# Mutating a nanobody against the ribosomal silencing factor RsfS

The target is RsfS from an unclassified Geomicrobium, a bacterial protein that keeps the ribosomal subunits from joining. The site combines a largely hydrophobic face of its β-sheet with an adjoining helical stretch. All structures and binding effects here come from computation, not measurement.

Target sequence: MNDQPLVKLAVQAADSKNAQNIKVLHMNGISVVADYFMITHGSSVKQVHAIASEVKEQAEKNGYETKRMEGYREGRWVLIDLGDVVAHVFHEDDRLYYNLEKLWGEADQIEVGRMLA

Starting nanobody: QVQLQESGGGLVQAGGSLRLSCAASGRTISDYFIGWFRQAPGKEREFVAAIIGNRDNTNYADSVKGRFTISRDNAKNTVYLQMNSLKPEDTAVYYCAASDYGFFPPAMDYWGQGTQVTVSS

In silico complex, binder last:
């Protein structure tokens, strides 16, 4: 179950910056570009920057290429394409506005608790 | 790789309805997150509605909930936006867009040319 090292890395990196409500979605049968989306938020632009930077830095330190990063400067919705994992780091206000995870059912979600142990 | 073309725009009186179509070619809509965005003169582009191209999961901006409905017909490779109870504030150029990544505008790599919707009072 939690034998996806990039997913675990991204979740742990986000958690180390106190990212809130970390969700991991299995994109099997939905996306052609990634196996997983990680969705999380911070409560301020500064926290969003910290979360996004840490996710990117830890992935790169472990040999994963950042294929694309968008939205970092504004800190409202940061997209980080790490290949098999795409991270969506929101400011909490924008997470509520777009309600992106509403597009996925609970059955697509992966238990993240063990990744933090 | 996917090309998008909107149609169905026009002039309509307040309270009226329009149905926009977004016809895709080159690739199937089932590969993408597809959405509608709009831009009024002098304003930033804003999200309107979204659908997952291979599921029926949808989402809407608060300003259009209950009035607009997004749908798909994968056999026709087309996404629709049914707009009811139109208001002058809905006047804008409406764009269909597609992404591999969701409905984040900087990552919407594929855009139609837009169709004008004008709602008169």

Numbering is sequential along each chain, with no antibody scheme. At the start, the binder's CDR3 lies on the sheet, against target Trp77, Leu79 and Val86, while its Asp109 pairs with target Arg68. CDR1 and CDR2 meet target Leu103 and Trp104 on the helical side. Every mutation is in the binder, and each design is built on the baseline, the best design so far.

## Tyrosine at 103, alanine at 106

The binder receives tyrosine in place of Phe103 and alanine in place of Pro106, both in CDR3. The predicted outcome is improved binding. The phenylalanine only grazed the target, whereas the tyrosine rests against target Tyr98, Leu100 and Leu103 and hydrogen-bonds to the backbone from Tyr98 to Leu100. Position 106 stays marginal. The new hydroxyl is a plausible cause, though the mutations are not separated. Both enter the baseline.

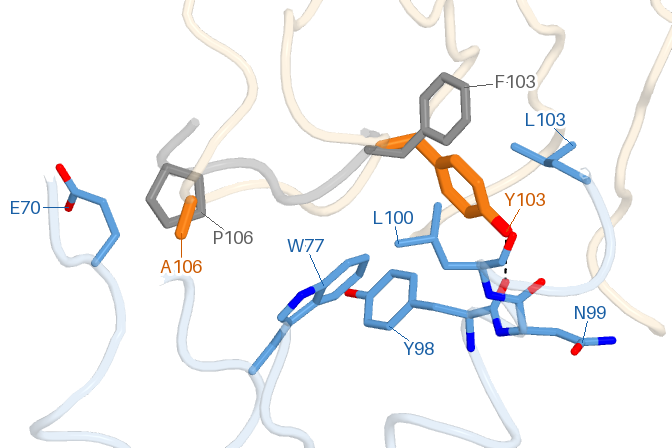
Tyrosine for Phe103 and alanine for Pro106 near target Glu70, Tyr98, Leu100 and Leu103, with old side chains gray, new ones orange and target residues blue. Each close-up shows one of several predicted models, with close polar atoms joined by dashes; the description keeps to bonds found in a majority of the models.

## Isoleucine at 58, phenylalanine at 101

Isoleucine in place of Thr58, with phenylalanine in place of Tyr101, greatly weakens predicted binding. No reliable complex emerges. Thr58 in CDR2 was peripheral, but Tyr101 covered the sheet and hydrogen-bonded to target Asp81. Phenylalanine keeps the ring without that polar group, although either mutation could be responsible.

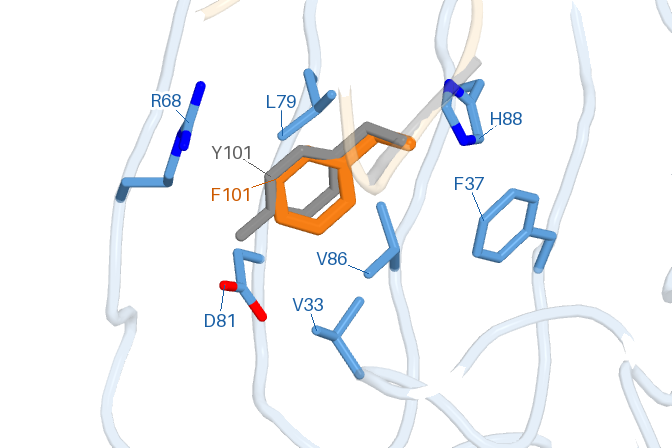
Phenylalanine for Tyr101, with target Val33, Leu79, Asp81 and Val86.

## Tyrosine at 33, glycine at 57, leucine at 101

With tyrosine in place of Phe33, glycine in place of Asn57 and leucine in place of Tyr101, the binder is expected to lose much affinity. Its placement is too uncertain to read new contacts. Previously, Phe33 in CDR1 lay against target Phe37, Leu103 and Trp104, Asn57 bonded to the backbone of that leucine, and Tyr101 held the sheet. All three loops change together, so blame cannot be assigned.

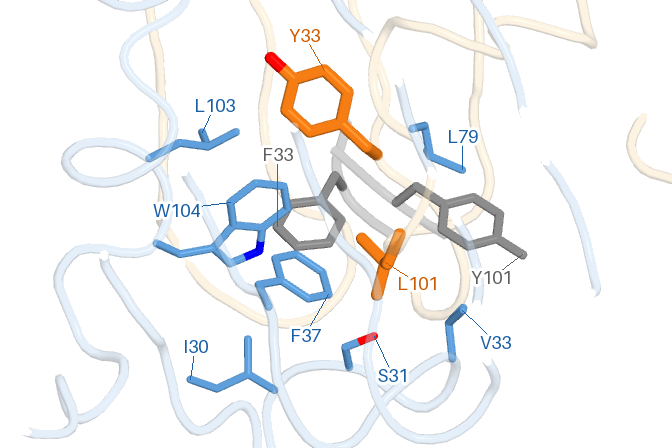
Leucine for Tyr101 and tyrosine for Phe33, with target Phe37, Leu79, Leu103 and Trp104.

## Threonine at 59, isoleucine at 101, tryptophan at 109

A design with threonine in place of Asn59, isoleucine in place of Tyr101 and tryptophan in place of Asp109 is computed to bind less well than the baseline. The nanobody shifts. Ile101 leaves the sheet for target Ile30, Trp109 trades the Arg68 salt bridge for contact with target Leu100, and Thr59 loses the bond to the target's Tyr98 backbone. The new contacts apparently do not compensate.

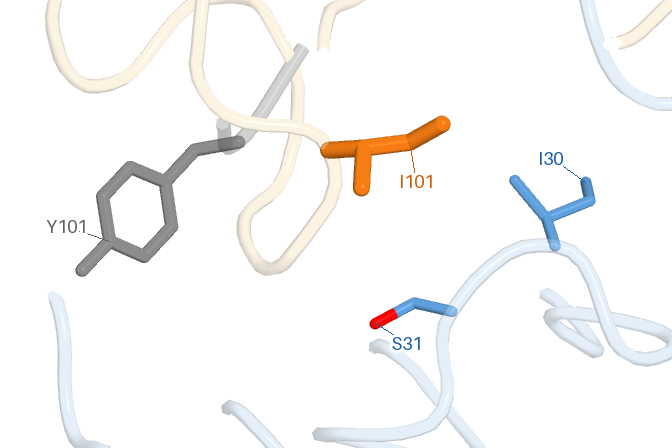
Isoleucine for Tyr101 near target Ile30 and Ser31, with the old binder laid onto the new pose.

## Isoleucine at 54, asparagine at 55

CDR2 receives isoleucine in place of Asn54 and asparagine in place of Arg55. The modelled result is a large decline in binding. The original pair hydrogen-bonded to the target's loop backbone from Asn28 to Ile30. Ile54 offers that loop only nonpolar contact, and the shorter Asn55 no longer reaches it. Binder residues 59 and 103 also lose bonds to target Asn99, so the cost may extend beyond the loop.

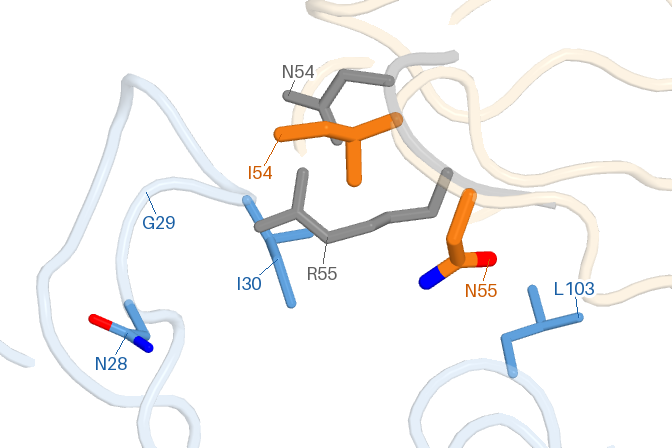
Isoleucine for Asn54 and asparagine for Arg55, with target Asn28, Gly29 and Ile30.

## Glutamine at 33, methionine at 103

Glutamine in place of Phe33, with methionine in place of Tyr103, sharply reduces predicted binding. Gln33 gains a hydrogen bond to target Trp104 but gives up packing on target Phe37 and Leu103. Met103 hardly reaches the target, and its side chain cannot replace the tyrosine's backbone bonds. Removing both rings probably leaves the helical patch poorly covered.

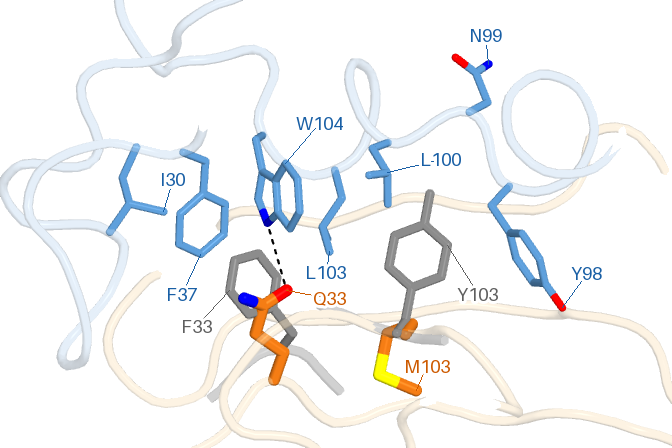
Methionine for Tyr103 and glutamine for Phe33, with target Phe37, Tyr98, Leu103 and Trp104.

## Tyrosine at 33, leucine at 101, serine at 104

With tyrosine in place of Phe33, leucine in place of Tyr101 and serine in place of Phe104, the binder is expected to gain affinity. Tyr33 leaves target Phe37, lies against target Leu100, Leu103 and Trp104, and hydrogen-bonds to the tryptophan. Leu101 retains contact with target Arg68, Leu79 and Val86 without the Asp81 bond. Ser104 keeps target Trp77 and adds Tyr98, while binder Arg55 now pairs with target Glu106.

The same Tyr33 and Leu101 fared poorly alongside Gly57 and Phe104, so context matters. Perhaps the small serine lets CDR3 settle differently. All three mutations join the baseline.

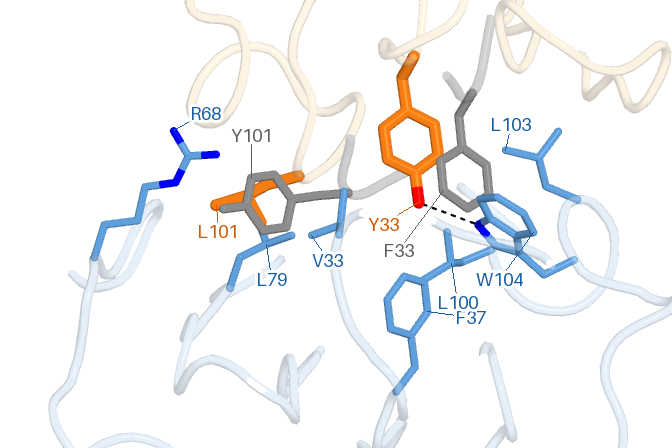
Leucine for Tyr101 and tyrosine for Phe33, with target Arg68, Leu79, Leu103 and Trp104.

## Arginine at 59, valine at 101, glycine at 104

A design with arginine in place of Asn59, valine in place of Leu101 and glycine in place of Ser104 is computed to bind far less well. It finds no dependable orientation. Asn59 had bonded to the backbone of target Tyr98 and Asn99, where arginine may be too long. Valine and glycine also shorten side chains that touched the sheet.

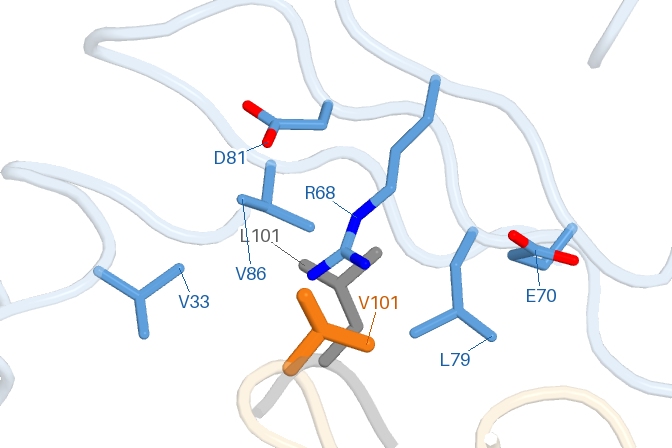
Valine for Leu101, laid onto the earlier pose, with target Arg68, Leu79 and Val86.

## Glutamate at 55, serine at 109

The binder receives glutamate in place of Arg55 and serine in place of Asp109. Predicted binding is essentially unchanged. The salt bridges from these positions to target Glu106 and Arg68 disappear, but so does Asp109's unfavorable proximity to target Glu70. The bridges may be worth little, or the effects may offset. The baseline stays.

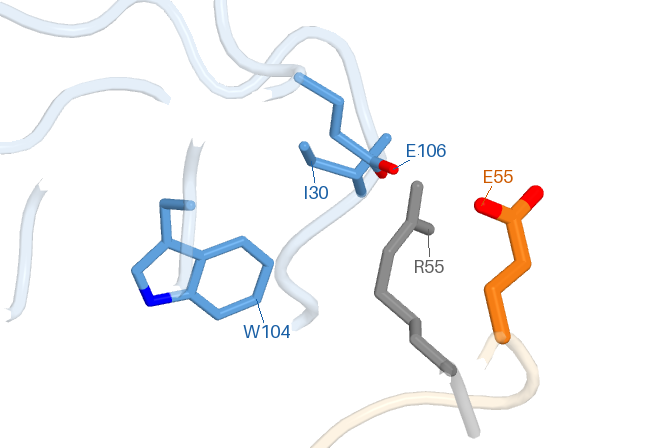
Glutamate for Arg55, with target Ile30, Trp104 and Glu106.

## Tyrosine at 101, leucine at 103

Tyrosine in place of Leu101, with leucine in place of Tyr103, markedly weakens modelled binding. Tyr101 recovers its bond to target Asp81, but Leu103 makes only glancing contacts and none of the tyrosine's backbone bonds. Binder Tyr33 also loses its bond to target Trp104. Since Tyr101 served in earlier baselines, position 103 is the likelier cause.

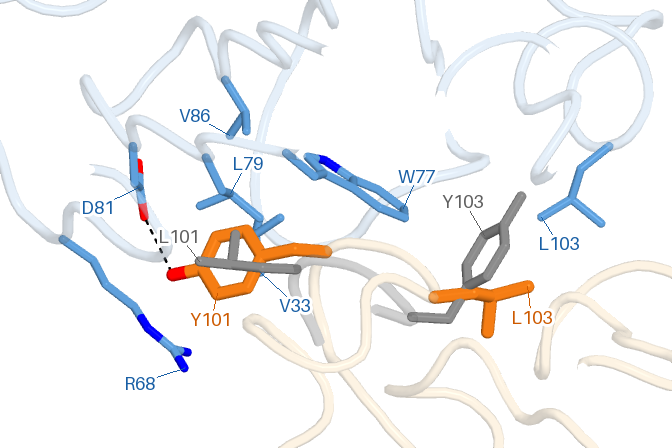
Tyrosine for Leu101 and leucine for Tyr103, with target Trp77, Leu79, Asp81 and Leu103.

## Asparagine at 100, aspartate at 103

With asparagine in place of Asp100 and aspartate in place of Tyr103, a large loss of affinity is predicted. No convincing complex forms. Asparagine lacks the charge that paired Asp100 with target Arg68. Aspartate would put a short, charged group among target Trp77, Tyr98, Leu100 and Leu103, where shedding water is probably costly.

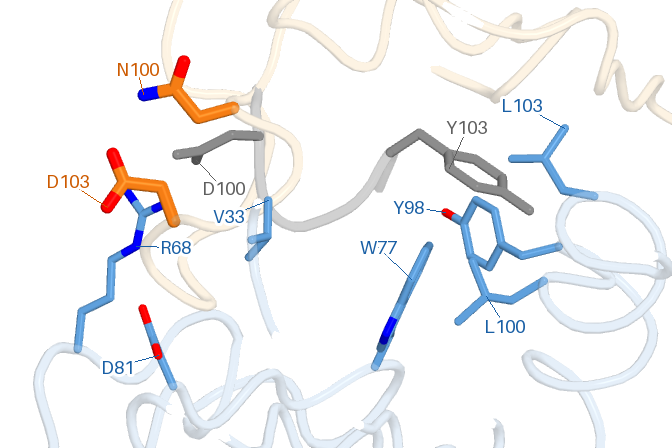
Aspartate for Tyr103 and asparagine for Asp100, laid onto the earlier pose, with target Arg68, Trp77, Tyr98 and Leu100.

## Glycine at 57 and 99

A design with glycine in place of both Asn57 and Ser99 is computed to bind better than the baseline. The contacts do not explain this. Gly57 gives up the hydrogen bond and most of the packing with target Leu103, and position 99 makes no lasting contact either way. Glycine might ease strain in the loops. Both mutations are carried forward.

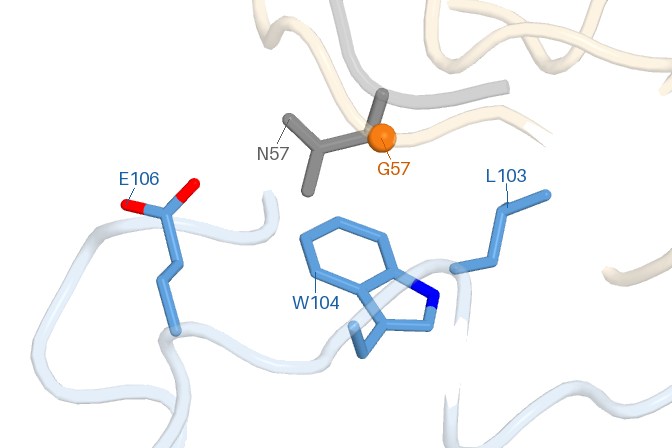
Glycine for Asn57, with target Leu103, Trp104 and Glu106.

## Phenylalanine at 33, asparagine at 57, isoleucine at 103

The binder receives phenylalanine in place of Tyr33, asparagine in place of Gly57 and isoleucine in place of Tyr103. The predicted outcome is a steep decline. Asn57 regains its backbone bond, but Phe33 leaves the helical patch for target Phe37. Ile103 still packs against target Trp77, Leu100 and Leu103 without bonding to the backbone, suggesting that hydrophobic contact alone is insufficient. Binder Asp100 also loses its salt bridge.

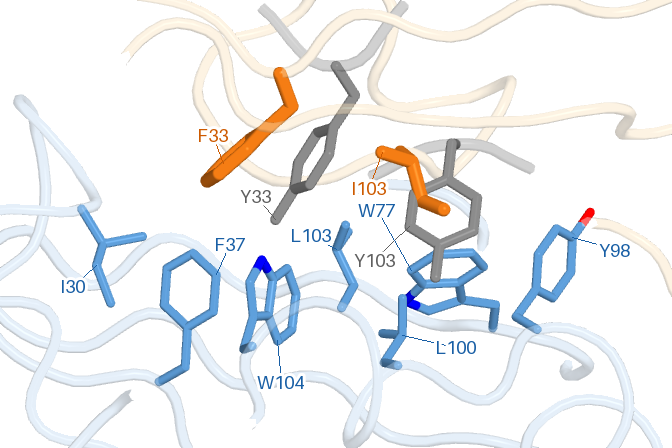
Isoleucine for Tyr103 and phenylalanine for Tyr33, with target Phe37, Trp77, Leu100 and Trp104.

## Threonine at 54, tyrosine at 105

Threonine in place of Asn54, with tyrosine in place of Pro105, greatly weakens predicted binding. The nanobody cannot be placed with confidence. Both original residues merely brushed the target, so lost contacts explain little. The proline may hold CDR3 in shape.

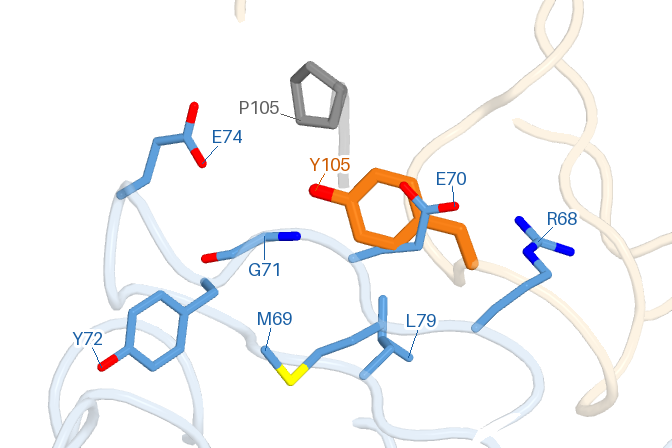
Tyrosine for Pro105, laid onto the earlier pose, with target Arg68, Glu70 and Tyr72.

## Phenylalanine at 33, proline at 59

With phenylalanine in place of Tyr33 and proline in place of Asn59, the binder is expected to lose affinity. Phe33 still lies against target Leu103 and Trp104 but cannot hydrogen-bond to the tryptophan. Pro59 touches target Asn99 and Leu103 but cannot donate a bond to the Tyr98 backbone. Either polar loss could matter, as could binder Ile52 and Arg55 leaving target Trp104.

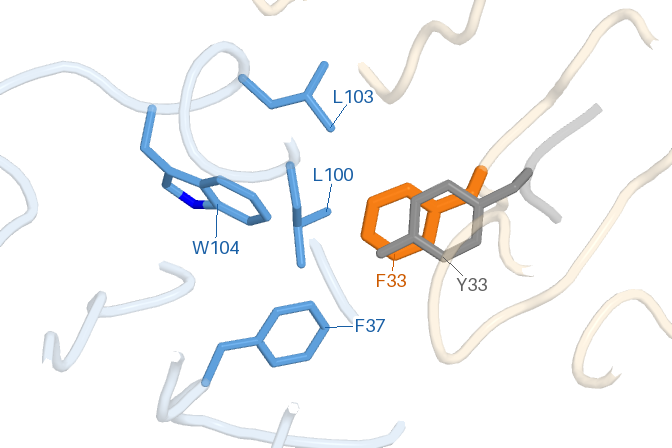
Phenylalanine for Tyr33, with target Phe37, Leu100, Leu103 and Trp104.

## Tryptophan at 57, tyrosine at 102

A design with tryptophan in place of Gly57 and tyrosine in place of Gly102 is computed to bind far less well. No credible arrangement results. Gly57 skimmed target Leu103, and Gly102 skimmed target Trp77 and Leu79. Such light contact need not mean spare room, and large rings may crowd the interface or distort the loops.

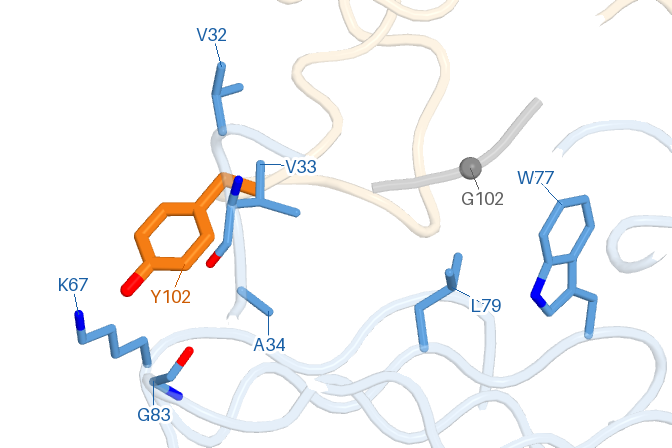
Tyrosine for Gly102, laid onto the earlier pose, with target Val33, Trp77 and Leu79.

## Phenylalanine at 52, tyrosine at 105

The binder receives phenylalanine in place of Ile52 and tyrosine in place of Pro105. Predicted binding falls sharply, with no trustworthy complex. Ile52 fitted against target Leu103 and Trp104, where a ring may be too bulky. Both designs containing Tyr105 fare badly, which casts suspicion on it, though it is never tested alone.

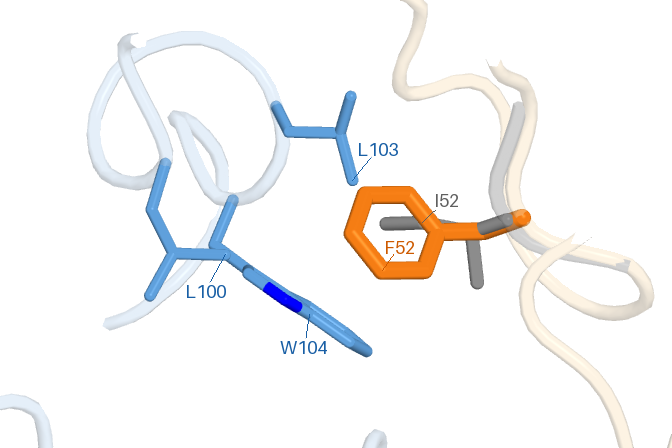
Phenylalanine for Ile52, laid onto the earlier pose, with target Leu100, Leu103 and Trp104.

## What the target wants

The best design overall carries Tyr33, Gly57, Gly99, Leu101, Tyr103, Ser104 and Ala106. Its interface is modelled with confidence, and it is predicted to bind far better than the starting nanobody.

Final sequence: QVQLQESGGGLVQAGGSLRLSCAASGRTISDYYIGWFRQAPGKEREFVAAIIGNRDGTNYADSVKGRFTISRDNAKNTVYLQMNSLKPEDTAVYYCAAGDLGYSPAAMDYWGQGTQVTVSS

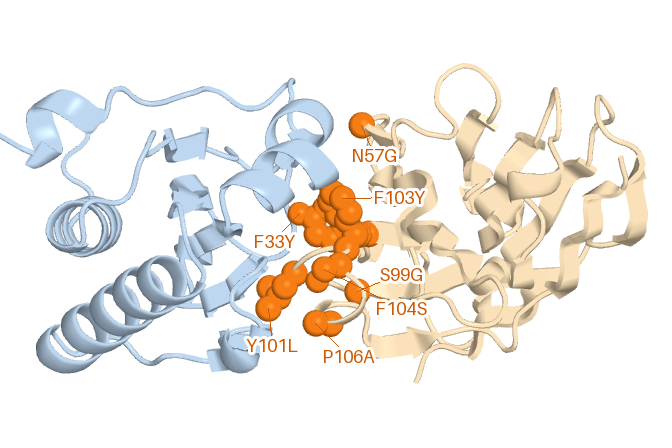
The final complex, with the target pale blue, the binder pale orange and side chains that differ from the start as orange spheres.

The predictions favor side chains that both cover the target's helical patch and hydrogen-bond to it. Binder Tyr103 is the clearest case, packing among target Trp77, Tyr98, Leu100 and Leu103 while bonding to the backbone. Binder Tyr33 plays a similar role at target Trp104, supported by the aliphatic Ile52, and Asn59 adds a bond to the target's Tyr98 backbone.

On the sheet, they favor leucine at binder position 101 against target Leu79, together with a small serine at 104. Binder Asp100 supplies a negative charge for target Arg68, while the salt bridges from Arg55 and Asp109 appear dispensable. Glycines at 57 and 99 are favored as a pair.

These preferences are inferred from combined mutations. With that caution, the predictions argue against replacing Tyr103 or Pro105, using β-branched residues at 101, and forcing large rings into positions 52, 57 or 102.